A nanobody against an ArsR/SmtB family transcription factor

A methionine at the end of a helix was the most distinctive residue of this site, a flexible, nonpolar side chain set between an arginine and a short loop. It belonged to the target, an ArsR/SmtB family transcription factor from the Terrabacteria group, and the binder was a nanobody. All structures here were computed, and every verdict on binding came from a prediction rather than a measurement.

Target sequence: MEIASEIFRMLSDPTRIRIILALRMGELSVNHIADIVDKSPAAVSQHLAKMRLGKLVEARRHGTTMFYTLADEHATHLVTEAVFQAEHALDDAPRHHAIEHAAE

Starting nanobody sequence: QVQLVESGGGLVRTGGSLRLSCAASGSIDSNYAMKWYRQAPGLQREWIATILGSGRTLYASSVEGRFTGSRENEETVYLYLNNLEPEDTAVYYCEVMNVYGPESYWGQGTQVTVSS

Residues were numbered sequentially along each chain, without an antibody numbering scheme. In the starting model the methionine, target M25, was surrounded by binder K35, W47, T50, L52, L58, M97 and V99. The neighboring target R24 formed hydrogen bonds with the backbone of the binder's CDR3 loop, and binder R56 made a salt bridge with target D35. Each candidate was built on, and compared with, the best design up to that point, called the parent sequence.

1. Once R56K+L58I was made in CDR2, the predicted interaction with the target stayed about as strong as in the parent sequence. Binder R56 had paired with target D35 and hydrogen-bonded to the backbone of target E104. Lysine kept the positive charge but made neither interaction, resting instead against target A103. Binder L58 had leaned on target M25, whereas isoleucine only grazed M25 and L28. Elsewhere, binder Y100 gained a hydrogen bond to the backbone of target H97. The salt bridge thus appeared dispensable in this pose, or its loss was offset. Neither change was kept.

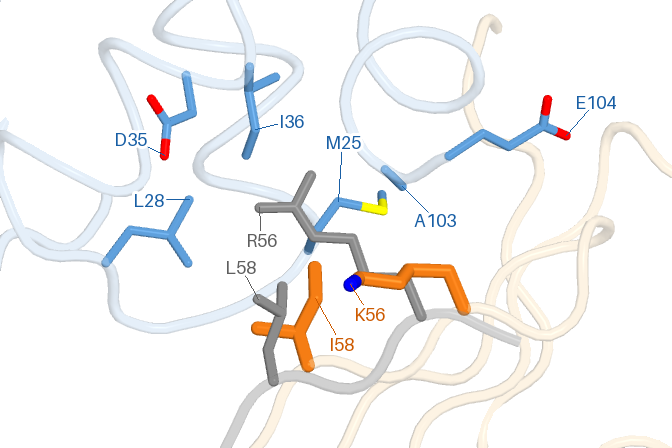
R56K+L58I near target M25, L28, D35, A103 and E104, with old side chains in gray, new ones in orange and target residues in blue. Only one of the repeated predictions is pictured each time, with dashes for its possible hydrogen bonds; the description keeps to bonds found in a majority of the models.

2. Summed up in a word, the prediction for N98F+V99L in CDR3 was "better". Both binder positions kept their backbone hydrogen bonds to target R24. The new phenylalanine also lay against target F84, an aromatic pairing that asparagine could not offer. Leucine did not retain the valine's contact with target M25, and binder M97 also lost touch with it, while binder P102 gained target T80. Added nonpolar contact at F84 was a plausible source of the gain, but the changes came together and neither could take the credit alone. This candidate became the parent sequence.

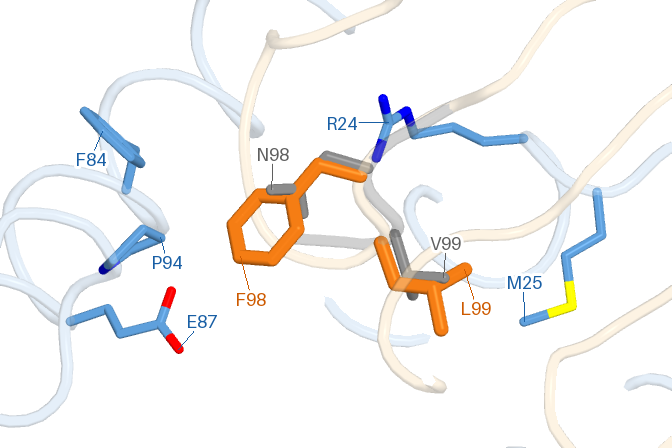
N98F+V99L with target R24, M25, F84, E87 and P94.

3. L99T gave a binder predicted to be roughly on par with the parent sequence. Threonine preserved the backbone hydrogen bond to target R24 and added contacts with target M25 and I99. Binder A33, K35 and M97 also settled against M25, while binder P102 left target E81. In this pose, position 99 seemed to work mainly through its backbone, which would explain why a smaller, more polar side chain was tolerated. Leucine stayed.

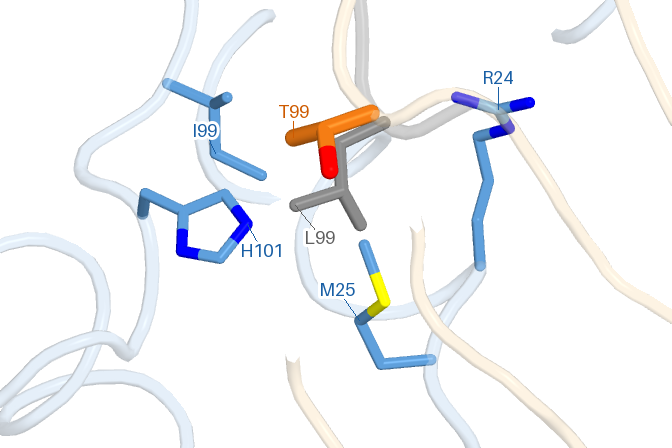
L99T with target R24, M25, I99 and H101.

4. The G101R variant's computed affinity for the target increased. At this CDR3 position, arginine made the same backbone hydrogen bond to target R24 that glycine had, but the whole nanobody shifted. Binder K35 moved its hydrogen bond from the backbone of R24 to that of M25, and framework residue W47 came away from target G26 and E27. Binder A33 now met M25, and binder L52 reached target H32. Since the arginine side chain found no steady partner, the benefit probably came indirectly, perhaps because replacing a flexible glycine favored a loop shape that seated the binder differently. G101R was carried forward.

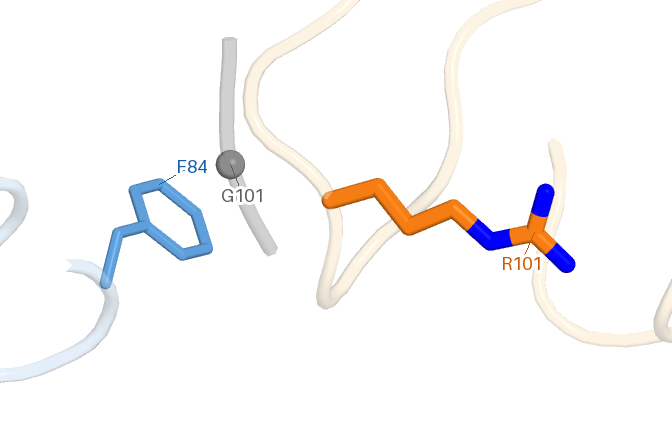
G101R near target F84, with the old binder laid onto the new pose.

5. The Y32N form of the binder was predicted to grip the target more tightly. In CDR1, the tyrosine had only brushed target M25, and the asparagine made no lasting contact with the target. Removing a bulky ring might have let neighboring residues settle, but the contacts did not explain the gain. Y32N joined the parent sequence.

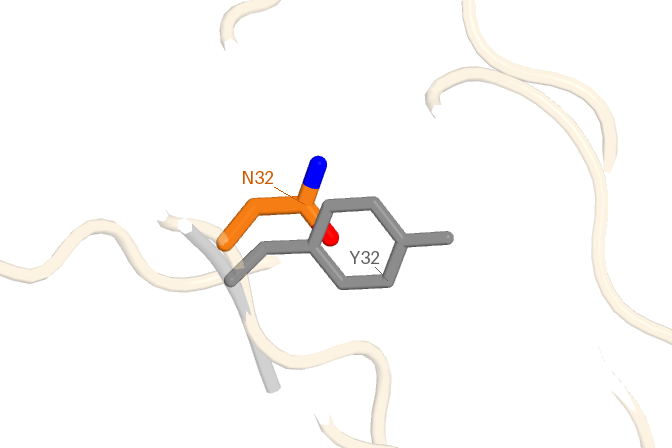
Y32N, with no target residue close enough to be drawn.

6. With D29S in place, the modelled interaction with the target was weakened. Neither aspartate nor serine at this CDR1 position touched the target consistently, and the only new contact was between binder M97 and target R24. The aspartate may have helped shape its loop, although nothing at the interface accounted for the result. D29 was retained.

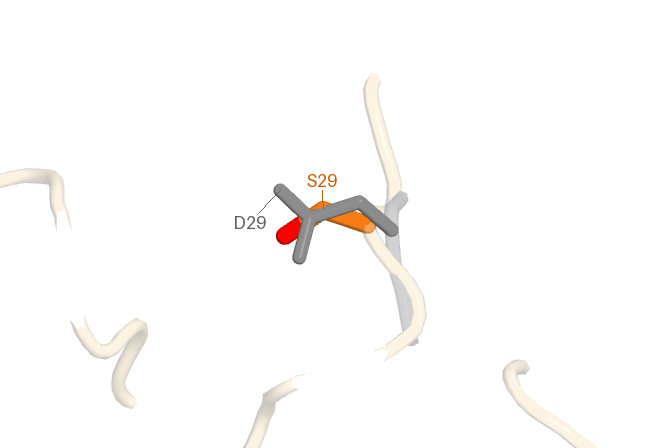
D29S, with the old binder laid onto the new pose and no target residue near enough to be drawn.

7. For L58V+Y100L, the prediction in a word was "worse". In the parent sequence as it then stood, binder L58 in CDR2 lay across target L28 and H32, and binder Y100 in CDR3 rested on target L21. The shorter valine gave up its position's usual partners and met target F67 instead, while leucine at 100 only skimmed target R18, L21, F84 and E87. Binder L52 and M97 picked up target L28 and R24, respectively, but binder F98 lost its backbone hydrogen bond to R24. Both replacements were nonpolar yet smaller, which suggested a looser fit, though their separate costs were unknown. The candidate was set aside.

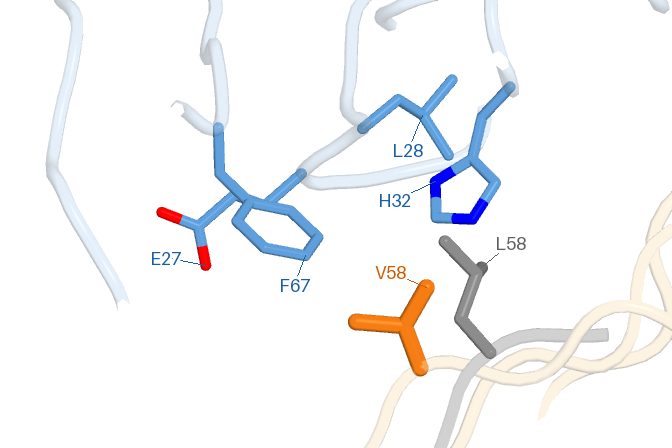
The L58V change of this candidate, with target E27, L28, H32 and F67.

8. L52M+Y100K produced what was expected to be a far poorer binder than the parent sequence. Binder L52 in CDR2 had fitted against target H32 and I36, and Y100 against target L21. The variant could not be placed on the target with confidence, so no new contacts could be read. Methionine exchanged a compact branched side chain for a flexible one, and lysine brought a charge to a position that had faced a leucine. The charge seemed the likelier problem on chemical grounds, but the pair did not separate the two. Both changes were dropped.

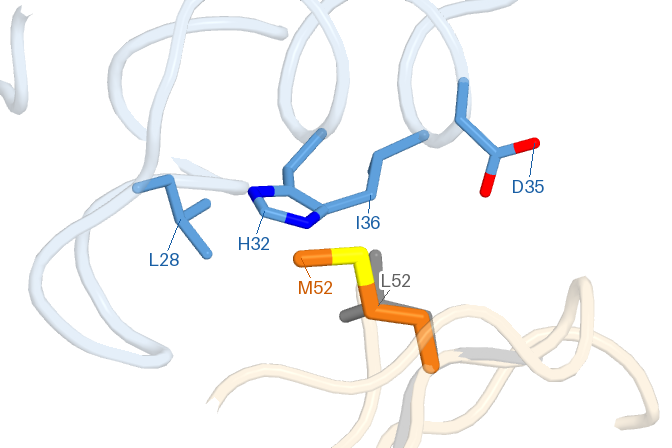
The L52M change with target L28, H32, D35 and I36, the variant being laid onto the earlier design's pose.

9. The predicted affinity of the F98Y variant decreased. Tyrosine kept the backbone hydrogen bond to target R24, which by this stage was the only steady target contact of binder F98. The added hydroxyl gained no target partner and may have been awkward to accommodate within the loop, but the contacts offered no clear cause. Phenylalanine stayed.

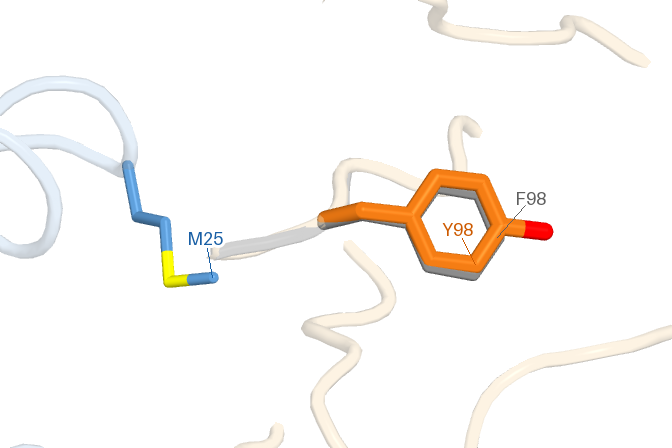
F98Y beside target M25.

10. In the model, the S30G form held the target about as tightly as the parent sequence did. This CDR1 position made no persistent contact as either serine or glycine, so removing the small side chain apparently cost the interface little. With no advantage to the change, S30 remained.

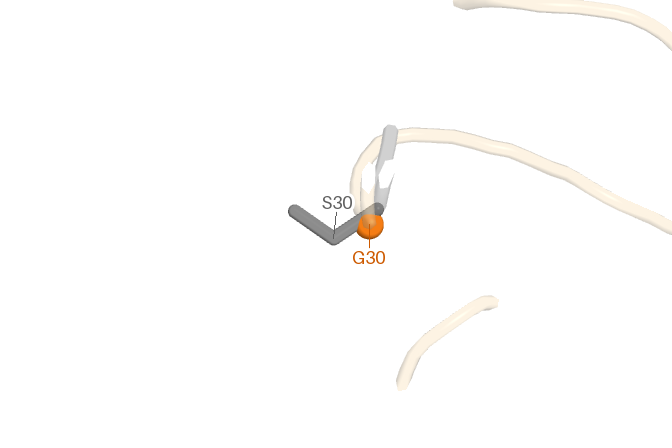
S30G, with no target residue within drawing distance.

11. Once Y100D was made, the predicted interaction with the target was severely undermined. The binder tyrosine had covered target L21, and with aspartate no reliable pose emerged. A short, charged side chain is a poor substitute for a broad ring on a nonpolar surface, since it must shed water and gets little in return. This single change showed that position 100 was sensitive on its own, consistent with the losses in the pairs containing Y100L and Y100K. Y100 was kept.

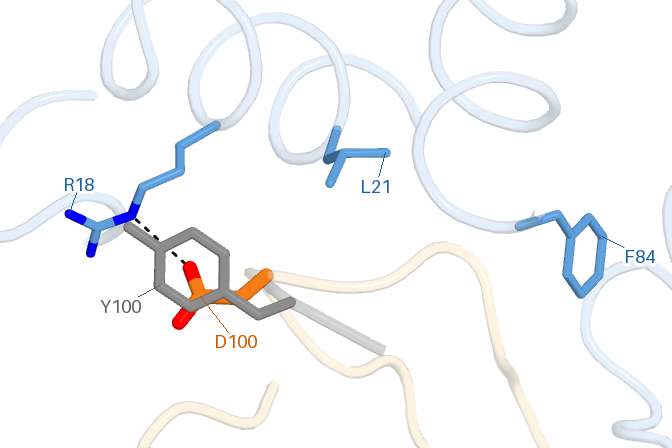
Y100D with target R18, L21 and F84.

12. The one-word forecast for L99V was "worse". Binder L99 by now nestled among target L21, A22, M25 and I36, a nonpolar patch it had not occupied when threonine was tried. Valine kept L21 and I36 and made a backbone hydrogen bond to target R24, but lost A22 and M25. One carbon shorter, it probably underfilled the patch. The earlier tolerance of a small residue here had evidently belonged to the earlier pose, and leucine was retained.

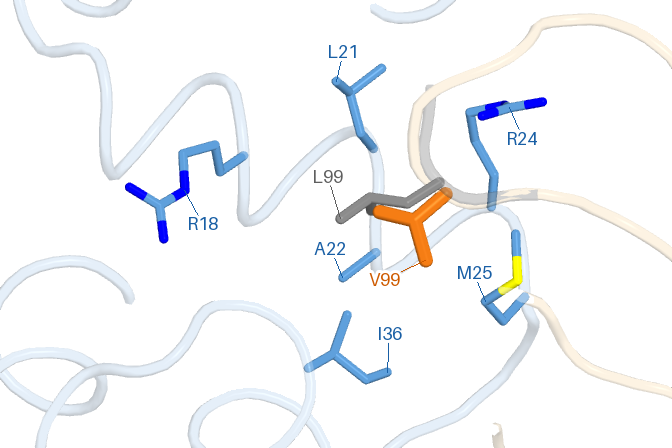
L99V among target R18, L21, A22, R24, M25 and I36.

13. L99K made for a much poorer predicted binder than the parent sequence. In place of leucine's snug contacts with target L21, A22, M25 and I36, there was no dependable pose to inspect. Lysine has a nonpolar stem, but burying its charged tip among these side chains would be costly, which was the likely reason. The change was discarded.

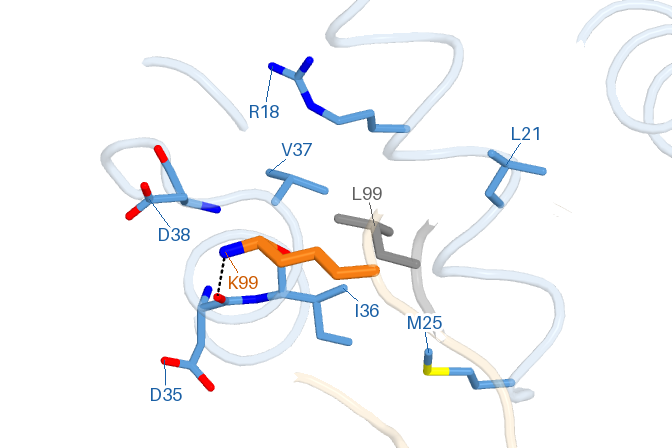
L99K with target R18, L21, M25, D35, I36, V37 and D38.

14. The F98V variant's affinity for the target was computed to fall. Valine lost the backbone hydrogen bond to target R24 and made only glancing contact with target M25, while binder M97 moved against R24. A side chain that branches next to the backbone may have altered the local shape of CDR3. Since tyrosine had also fared worse with that bond intact, the position seemed to prefer phenylalanine's particular size and shape, and F98 stayed.

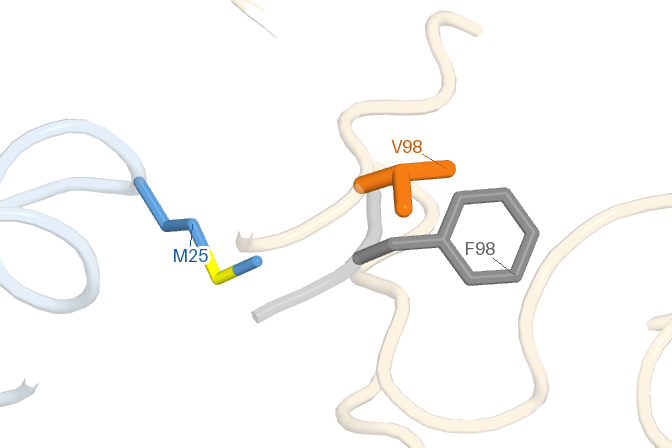
F98V beside target M25.

15. The L99M form of the binder was expected to hold the target less tightly. Methionine kept target L21, M25 and I36 and reached target R18, but no longer met A22. It suited the patch chemically, yet its unbranched, flexible chain probably filled the space less well than leucine. Valine had also missed A22, which pointed to shape mattering alongside nonpolar character. The parent sequence was unchanged.

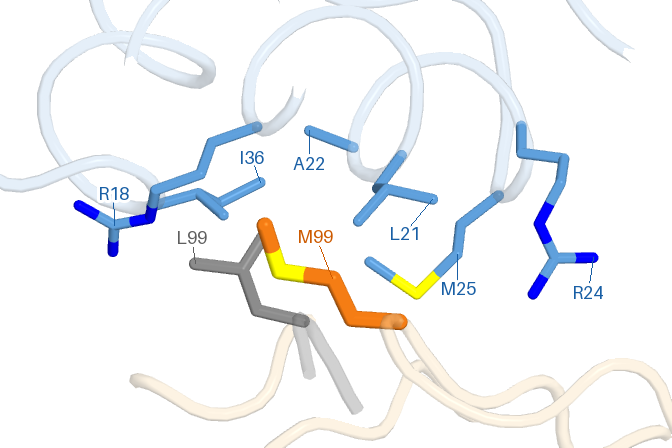
L99M among target R18, L21, A22, R24, M25 and I36.

16. After T57D, the modelled interaction with the target was greatly weakened. The threonine in CDR2 had only lightly touched target H32, and aspartate made no stable contact. The larger losses were nearby: binder S54 gave up its hydrogen bond to target D35, and binder R56 no longer lay against that residue. Binder M97 gained contact with target R24. The new negative charge may have repelled D35 or drawn R56 away from it, disturbing this side of the interface. T57 was retained.

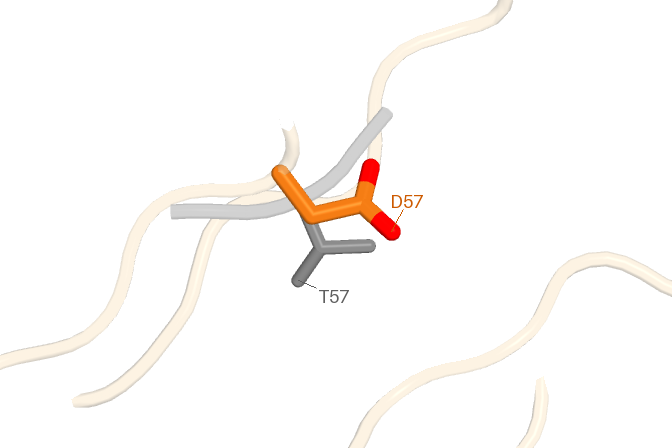
T57D, with the old binder laid onto the new pose and no target residue close enough to be drawn.

The best design overall was candidate 5, which carried Y32N+N98F+V99L+G101R. It was predicted to bind far better than the starting nanobody, with a confidently modelled interface.

Final sequence: QVQLVESGGGLVRTGGSLRLSCAASGSIDSNNAMKWYRQAPGLQREWIATILGSGRTLYASSVEGRFTGSRENEETVYLYLNNLEPEDTAVYYCEVMFLYRPESYWGQGTQVTVSS

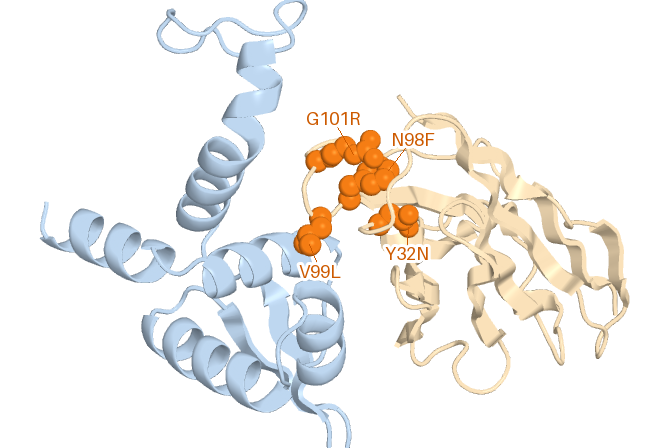
The whole final complex, with the target in pale blue, the binder in pale orange and the side chains that differ from the start as orange spheres.

Above all, the predictions favored close nonpolar cover of target L21, A22, M25 and I36. Leucine at binder position 99 supplied it best, with tyrosine at 100 over L21, and A33 and M97 against M25. The CDR3 backbone bonded to target R24 at positions 98 and 101, where phenylalanine and arginine were preferred, apparently for their effect on the loop. Binder K35 bonded to the backbone of M25, and P102 rested on target F84. In CDR2, leucines at 52 and 58 covered target L28, H32 and I36, while S54 and R56 engaged target D35. In CDR1, the models preferred asparagine to tyrosine at 32 and aspartate to serine at 29, for reasons the contacts did not reveal.

The predictions most strongly disfavored lysine at binder position 99 and aspartate at 100 or 57, that is, charge placed against the nonpolar patch or an acid added on the loop facing target D35. In the final pose they also disfavored a shorter or more flexible side chain at 99, and tyrosine or valine at 98. Binder E103 remained close to the like-charged target E87, a possible weakness that no candidate tested.